Side-chain swaps in an antibody Fv against a bacterial DUF6883 domain

This site asks a binder to handle charged, polar and greasy groups at close quarters. On the target, a bacterial DUF6883 domain-containing protein, helical glutamates lie among leucines and histidines, next to a strand and a proline-bearing loop. A binder must cover the nonpolar surface without stranding polar groups that would otherwise bond to water. All structures here are computed, so every effect on binding is a prediction rather than a measurement.

Target sequence: MKLPNAEQLVVGREKIEDYLLNPTHRYGASKAHCFGQFGFRAEHWELLAQSLREHGQLHEVTKVKQSVFGPRYEVDGTLPAPDGRTPRVRTVWQHDRGQQLAPRLVTAYPLEEVEP

Starting Fv: VH: EVQLQESGPSLVKPSQTLSLTCSVTGDSFSDAIWSWIRKFPGNKLEYMGYILSSGGAYYHPSLKSRISITRDTSKNQHYLQLSSVTTEDTATYYCANYAGSYWGEGTLVTVSA VL: DIVLTQSPATLSVTPGDSVSLSCRASQSVELFIHWYQQKSHESPRLLIKYASILASGIPSRFSGSGSGTDFTLSINSVETEDFGMYFCQQYTSLPRTFGGGTKLEIK

Modelled complex:
Amino acid sequence: MKLPNAEQLVVGREKIEDYLLNPTHRYGASKAHCFGQFGFRAEHWELLAQSLREHGQLHEVTKVKQSVFGPRYEVDGTLPAPDGRTPRVRTVWQHDRGQQLAPRLVTAYPLEEVEP
Amino acid sequence: EVQLQESGPSLVKPSQTLSLTCSVTGDSFSDAIWSWIRKFPGNKLEYMGYILSSGGAYYHPSLKSRISITRDTSKNQHYLQLSSVTTEDTATYYCANYAGSYWGEGTLVTVSA
Amino acid sequence: DIVLTQSPATLSVTPGDSVSLSCRASQSVELFIHWYQQKSHESPRLLIKYASILASGIPSRFSGSGSGTDFTLSINSVETEDFGMYFCQQYTSLPRTFGGGTKLEIK
Repeated sequence: MKLPNAEQLVVGREKIEDYLLNPTHRYGASKAHCFGQFGFRAEHWELLAQSLREHGQLHEVTKVKQSVFGPRYEVDGTLPAPDGRTPRVRTVWQHDRGQQLAPRLVTAYPLEEVEP
Repeated sequence: EVQLQESGPSLVKPSQTLSLTCSVTGDSFSDAIWSWIRKFPGNKLEYMGYILSSGGAYYHPSLKSRISITRDTSKNQHYLQLSSVTTEDTATYYCANYAGSYWGEGTLVTVSA
Repeated sequence: DIVLTQSPATLSVTPGDSVSLSCRASQSVELFIHWYQQKSHESPRLLIKYASILASGIPSRFSGSGSGTDFTLSINSVETEDFGMYFCQQYTSLPRTFGGGTKLEIK
């Protein structure tokens, strides 16, 4: 199955700049380091945001968990990076109660891979 | 529905600067990454570069010394400038979104004396 | 730069025939290939994204397959509106590159 309303997935600028590409974030610093090694940069946040939206549109849902705010989806698959690599990434999406909105990105992280 | 339209001169002299405008209408403009692509005589396509909503740009390495892509968010427009043109820059120029799902109609630019 | 080689350069067919167009990459692009159609005097039209996903509004007679370096666009029962140019495009690495195209023409 695919994410619902996948053509309208929401990836917020603050999620990218303040969390996923912020090397000083208490919970996101390791993710920022990993994405940075693939060539993603906070000053070009739009590239990671677009890649994560495409990741959610193209790959199938691998897990669904219920939460107090509605269903939470996990999506695993490859994502093209600026340095030409295609790391395997997990994206996590929340579909908030109300169902008129497309899912929004909660987090993303590369799955463990051996670097060449 | 997003629509793109290129505009600008169809004839440019060698050594001058080619300047084109892409006008965007629709509801997705502010989050988009916008690209310029050209098609040479003989059906060869070249991805020239893109511009981000933040104003950052990527340029094809072969064009990097001559190309500028800029934007005006208040007008929903982005611009291509290619300096020091030669007859080898004769092509149909397209603007498109980064995903490639929306393309302008294209504009033929001929570079000749 | 990743080079995409399309074959054949020209394919002459009668409406109703089924055809396959090849795109081969100089190095792995995983599944990050788009296919475009371009008819005379028109802009490119996205047909297939991510090697095999039909773009919005594209007839089901179009399909894509392949991975890594070897990709195929198939048209089941060619219709008269299908004649024109077909391009593959990789988006794994910058610069994004296009194949040289296959011209589909009426026999």

Numbering runs sequentially along each chain. Binder residues are marked heavy or light. At the start, the heavy chain gathers around target Glu46, Leu47 and Gln50, while the light chain covers target Leu58, His59 and the stretch from Thr78 to Thr86. Each trial builds on the current lead, initially this Fv.

Carrying valine in place of heavy Tyr50 and tyrosine in place of light Lys49, the binder in the first trial is predicted to bind far worse than the current lead. Heavy Tyr50 rests on target Leu47, and light Lys49 forms a salt bridge with target Glu7. The swaps remove a ring and a charge, but the variant has no reliable placement, and their effects cannot be separated.

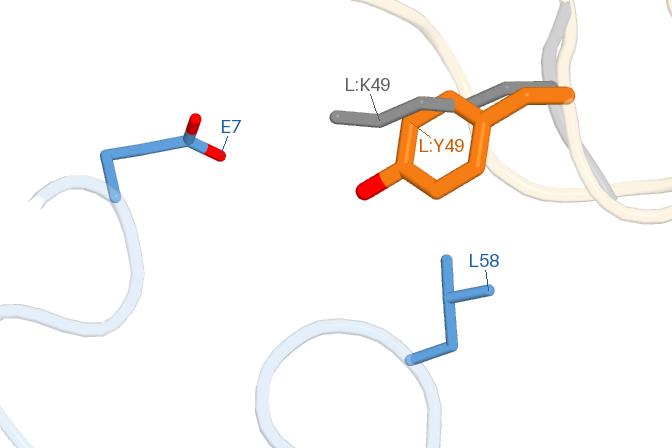
Tyrosine in place of light Lys49, overlaid on the earlier pose near target Glu7 and Leu58, with the old side chain gray, the new one orange and the target blue. Each close-up shows one of several predicted models, with close polar atoms joined by dashes; the description keeps to bonds found in a majority of the models.

The predicted binding call for valine in place of heavy Ile33, together with lysine in place of heavy Ser53, is a large loss. Ile33 lies against target Glu46, Leu47 and Gln50, and Ser53 hydrogen-bonds to Glu46. Lysine might seem a natural partner for that acid, yet no dependable complex emerges. Its length or valine's shorter reach could be responsible.

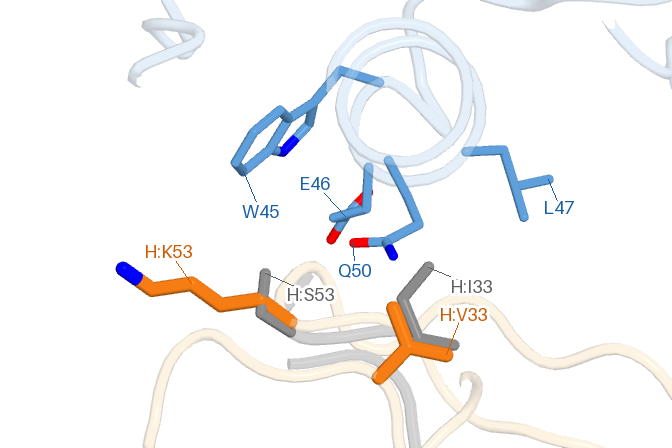
Valine in place of heavy Ile33 and lysine in place of heavy Ser53, overlaid on the earlier pose by target Glu46, Leu47 and Gln50.

Modeling suggests that, with alanine in place of heavy Gly56, the binder loses much of its affinity. The glycine has no lasting contact with the target, and the variant's position is uncertain, so the contacts offer no explanation.

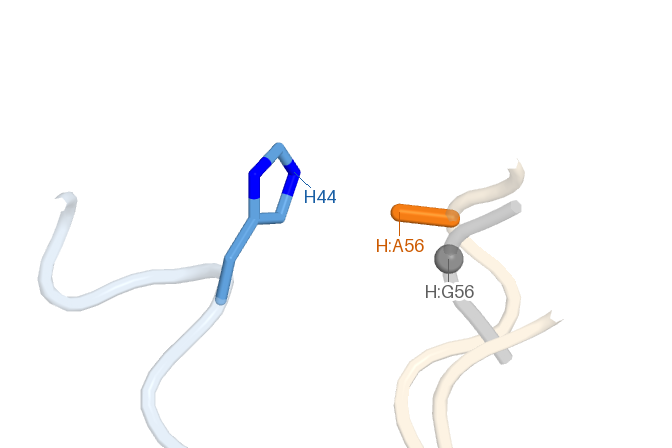
Alanine in place of heavy Gly56, near target His44.

Under glutamate in place of both light Tyr91 and light Thr92, predicted affinity goes down sharply. The original residues brush target Leu58 and the loop around Pro80. The variant finds no convincing pose, possibly because added negative charge suits neither these nonpolar groups nor the site's acids.

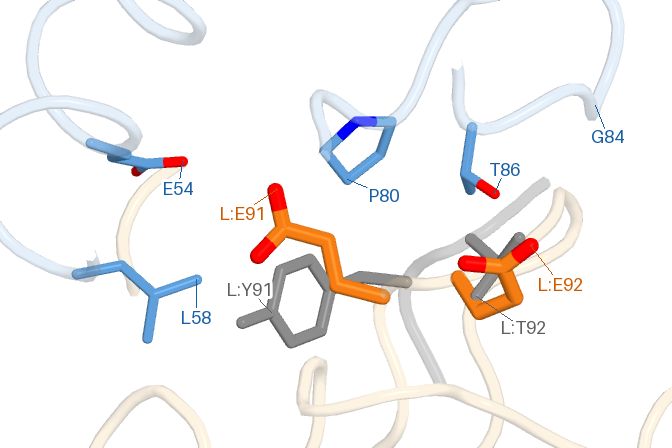
Glutamate in place of light Tyr91 and Thr92, with target Glu54, Leu58 and Pro80.

With alanine in place of heavy Gly56 and glutamine in place of light Leu31, the binder likely ranks above the current lead. Neither old residue touches the target steadily, whereas Ala56 now grazes target His44 and Gln31 grazes Leu58 and His59. Light Tyr50 trades target His59 for Glu54 and a hydrogen bond to Gln57. Since the alanine alone fares poorly, glutamine makes the difference in this background, perhaps by suiting a partly exposed edge. Both swaps are carried forward.

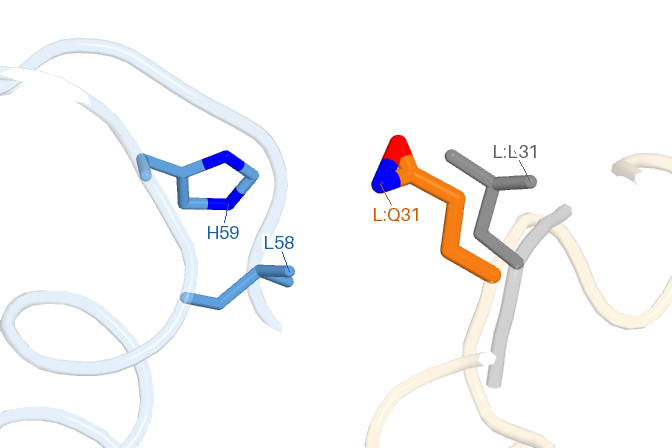
Glutamine in place of light Leu31, beside target Leu58 and His59.

Carrying glutamate in place of both heavy Asp31 and heavy Tyr50, the binder is expected to bind far worse than the current lead. Asp31 has no stable target contact, but Tyr50 covers target Leu47. An acid would be a poor cover for leucine, although the paired swaps and unresolved pose leave the cause open.

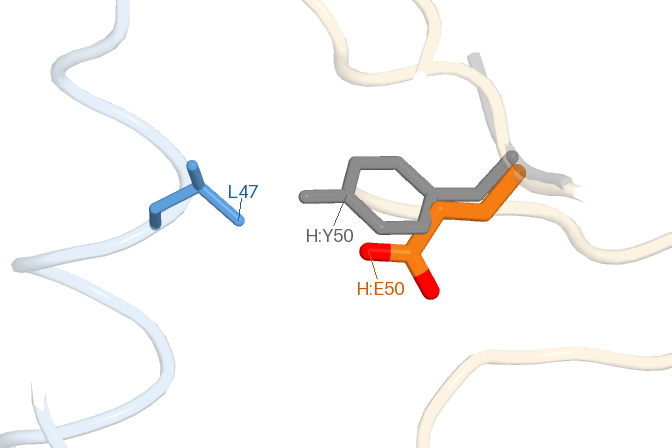
Glutamate in place of heavy Tyr50, overlaid on the earlier pose near target Leu47.

For threonine in place of heavy Asp31, the computed binding call is a loss. Threonine just reaches target Glu46, while heavy Tyr98 gains contact with target Leu47 and light Phe32 with target Leu58. These additions do not account for the decline.

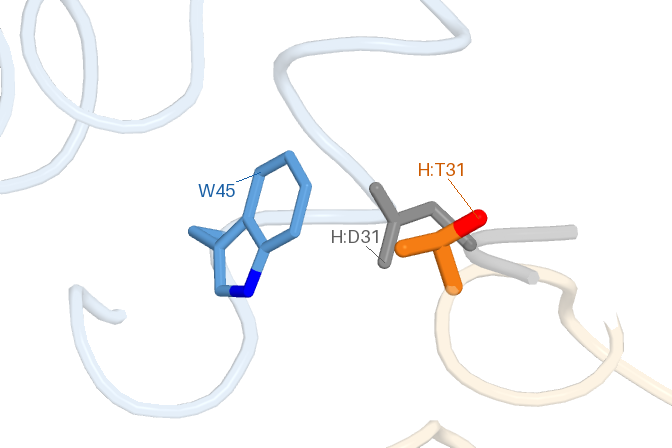
Threonine in place of heavy Asp31, near target Trp45.

Modeling suggests that, upon a swap to threonine in place of heavy Leu52, the binder gains affinity. Leucine leans on target His44, Glu46 and Leu47, while the smaller threonine keeps to Glu46 and hydrogen-bonds to it. Heavy Ser54 regains a bond to that glutamate, and heavy Tyr50 leaves target Leu47 to bond with His44. Satisfying these polar groups appears to outweigh the loss of heavy Ser53's backbone bond to target Glu46 and of light Lys49's salt bridge. This variant becomes the current lead.

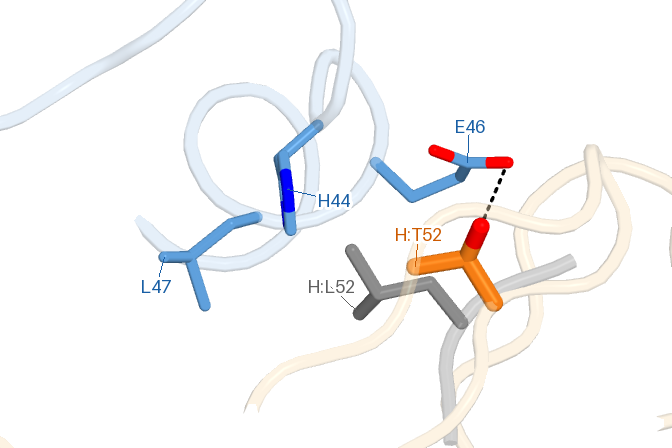
Threonine in place of heavy Leu52, with target His44, Glu46 and Leu47.

Under threonine in place of heavy Ser54 and tyrosine in place of light Phe32, modeled affinity falls steeply. Thr54 preserves the serine's bonds to target Glu46. Tyr32 hydrogen-bonds to target Thr78 but gives up packing on it and on Leu79, and light Glu30 loses its own bond to Thr78. The new hydroxyl may merely displace an existing partner, though the heavy-chain swap could also contribute.

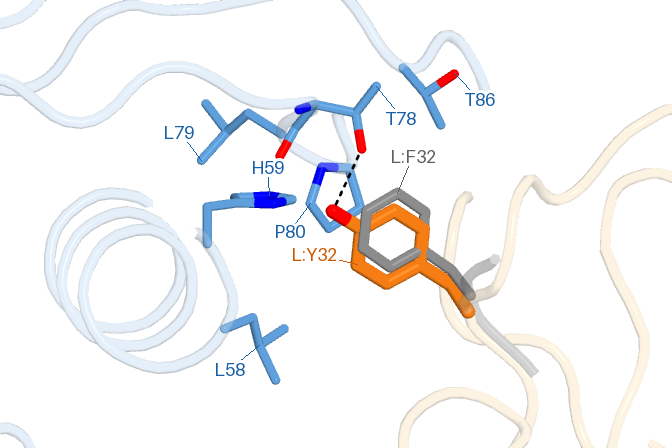
Tyrosine in place of light Phe32, among target Leu58, Thr78, Leu79, Pro80 and Thr86.

With arginine in place of light Thr92, the binder likely ranks far below the current lead. Threonine sits against target Pro80, whereas arginine reaches to Thr86 and bonds to the Gly84 backbone. Light Phe32 loses target Leu79, and light Leu94 loses its backbone bond with target Pro82. The long side chain seems to spoil the close fit along this loop.

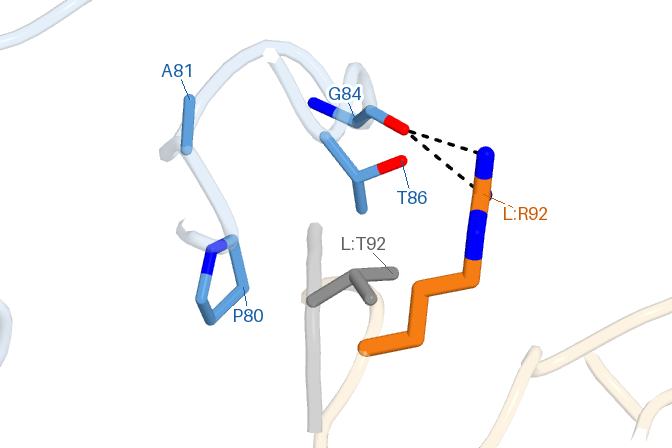
Arginine in place of light Thr92, by target Pro80, Gly84 and Thr86.

Carrying phenylalanine in place of heavy Tyr50 and alanine in place of heavy Ser53, the binder is predicted to bind much more weakly than the current lead. Each swap deletes a hydroxyl. Tyr50 hydrogen-bonds to target His44, while Ser53 only skims target Glu46, which makes the tyrosine the likelier cause. No trustworthy pose is available to check this.

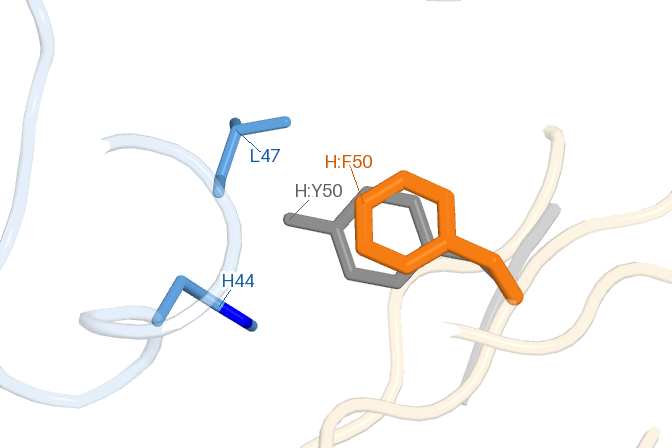
Phenylalanine in place of heavy Tyr50, with target His44 and Leu47.

The modeled binding call for arginine in place of light Tyr50 is a large loss. The tyrosine lies on target Leu58, and the variant cannot be placed with confidence. A flexible, charged chain is plausibly a poor substitute for a ring over leucine.

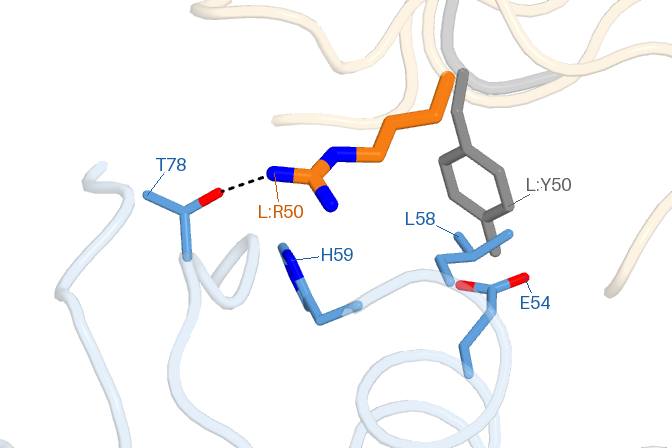
Arginine in place of light Tyr50, near target Glu54, Leu58 and His59.

Modeling suggests that tyrosine in place of light Ser93 costs the binder much of its affinity. Serine lightly touches the target loop from Ala81 to Gly84. Tyrosine presses on Gly84 and the binder shifts, parting light Glu30 from target Thr78 and light Thr92 from target Pro80. There is apparently too little room for a ring.

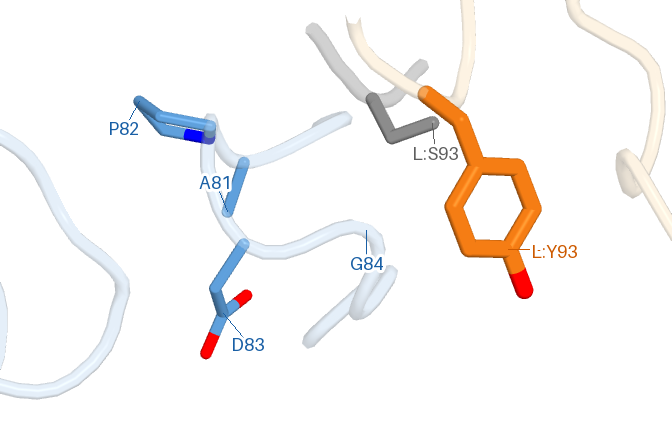
Tyrosine in place of light Ser93, beside target Ala81 to Gly84.

Under serine in place of heavy Ala99 and alanine in place of light Ser93, predicted affinity goes up. Heavy position 99 still grazes target Gln50 and Glu54, and light position 93 still skirts the same loop. The unchanged contacts explain neither the gain nor which swap supplies it. Both join the current lead.

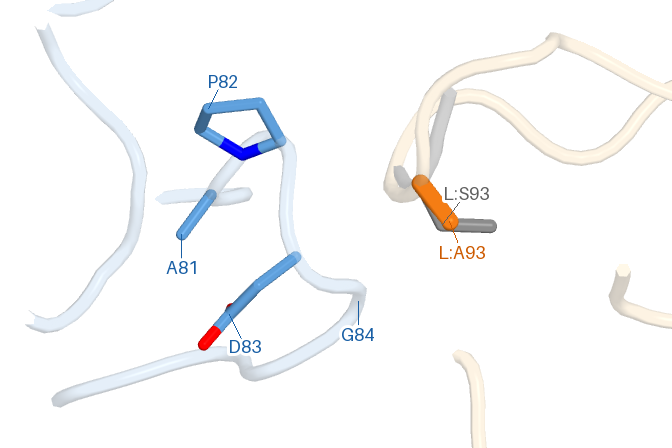
Alanine in place of light Ser93, beside target Ala81 to Gly84.

With histidine in place of light Tyr50 and isoleucine in place of light Thr92, the binder likely ranks below the current lead. Histidine keeps target Leu58, adds Glu54 and bonds to Gln57, but isoleucine holds target Pro80 more loosely than threonine does. The pose moves, breaking the bonds from heavy Tyr50 to target His44 and from heavy Thr52 to target Glu46. Local gains may thus be paid for across the interface.

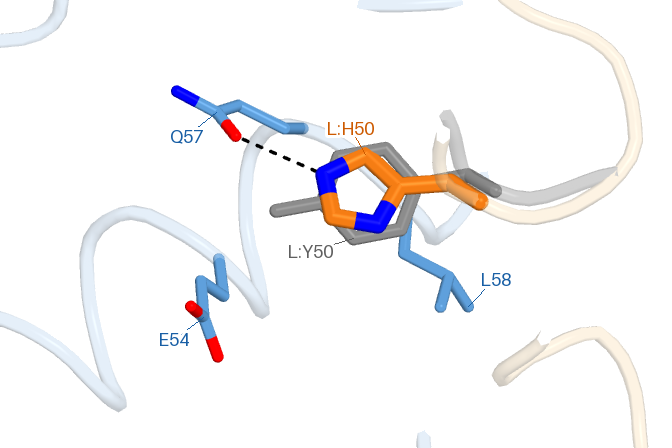
Histidine in place of light Tyr50, with the old binder overlaid on the new pose by target Glu54, Gln57 and Leu58.

Carrying asparagine in place of heavy Ser53, the binder is expected to bind about like the current lead. The serine's hydrogen bond to target Glu46 gives way to a glancing contact, while heavy Phe29 and Ser30 pick up target Gln8 and Arg53, respectively. These may compensate, or the bond may be dispensable. Serine stays.

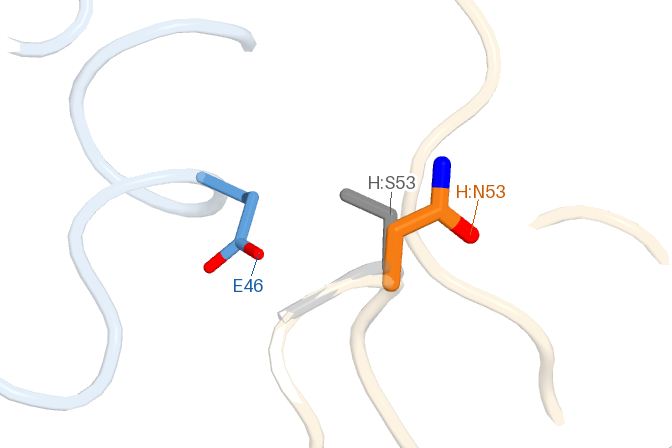
Asparagine in place of heavy Ser53, next to target Glu46.

For leucine in place of heavy Thr52 and serine in place of light Ala93, both reversions, the predicted binding call is a large loss. Leucine again spreads over target His44, Glu46 and Leu47 without threonine's hydrogen bond, and heavy Tyr50 lets go of His44. Ser93 touches only Gly84 of the target loop. This agrees with the earlier preference for threonine, though both swaps may matter.

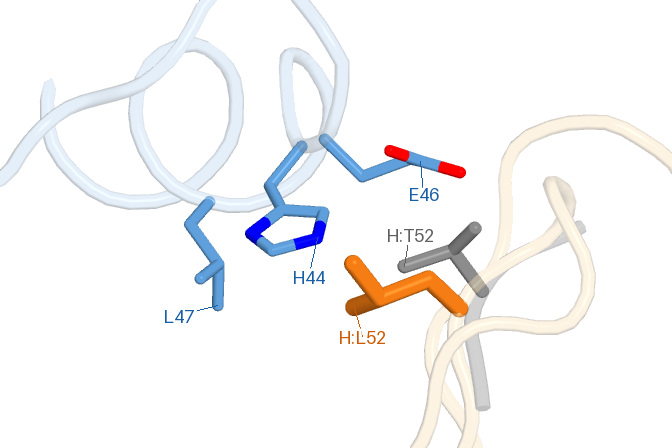
Leucine in place of heavy Thr52, with target His44, Glu46 and Leu47.

Modeling suggests that, with glutamate in place of heavy Ser54 and histidine in place of light Phe32, the binder loses a great deal of affinity. Glu54 of the heavy chain forms a salt bridge with target Arg13, but puts like charge beside target Glu46, where serine donates a hydrogen bond. His32 bonds to target Thr78 but abandons Leu58 and Leu79, and light Glu30 again loses its bond to Thr78. Repulsion and reduced nonpolar cover are both plausible causes.

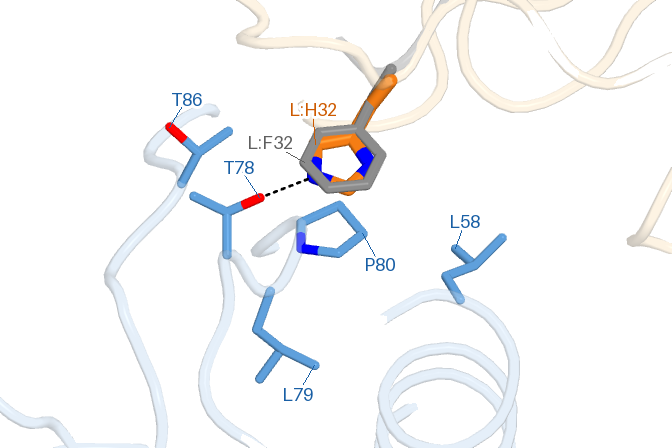
Histidine in place of light Phe32, among target Leu58, Thr78, Leu79, Pro80 and Thr86.

The best design overall is the lead from the fourteenth trial, carrying heavy Thr52, Ala56 and Ser99 with light Gln31 and Ala93. It is predicted to bind far better than the starting Fv, with a confidently modeled interface.

Final Fv: VH: EVQLQESGPSLVKPSQTLSLTCSVTGDSFSDAIWSWIRKFPGNKLEYMGYITSSGAAYYHPSLKSRISITRDTSKNQHYLQLSSVTTEDTATYYCANYSGSYWGEGTLVTVSA VL: DIVLTQSPATLSVTPGDSVSLSCRASQSVEQFIHWYQQKSHESPRLLIKYASILASGIPSRFSGSGSGTDFTLSINSVETEDFGMYFCQQYTALPRTFGGGTKLEIK

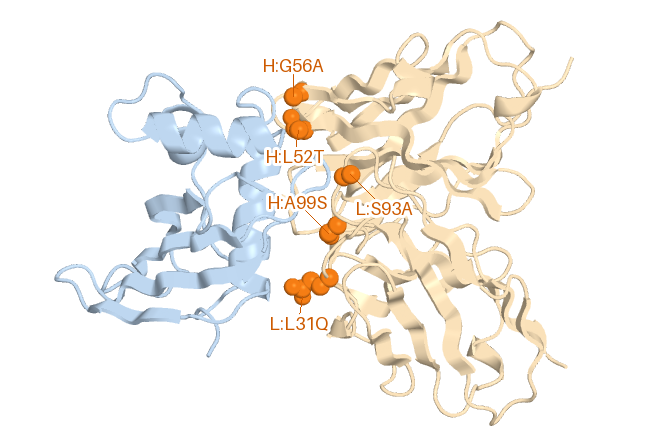
The final complex, with the target pale blue, the binder pale orange and side chains that differ from the start as orange spheres.

The predictions favor small hydrogen-bond donors around target Glu46, especially heavy Thr52 alongside Ser54, with serine or asparagine at heavy position 53. The preferred arrangement has heavy Tyr50 bonding to target His44, and heavy Ile33 and Tyr98 covering target Leu47 and Gln50. On the light chain, it places Tyr50 and Phe32 over target Leu58, with Phe32 extending to Leu79 and Pro80, Glu30 bonding to target Thr78 and Tyr91 to target Glu54. Glutamine is favored at light position 31, at least alongside heavy Ala56. The target's Pro80 loop appears to want compact neighbors, light Thr92 and Ala93, which leave light Leu94 able to bond to the Pro82 backbone.

The predictions disfavor bulk against that loop and arginine at light position 50. More tentatively, since the evidence comes from paired swaps, they argue against acid beside target Glu46, more polar rings at light position 32 and removal of the heavy Tyr50 hydroxyl.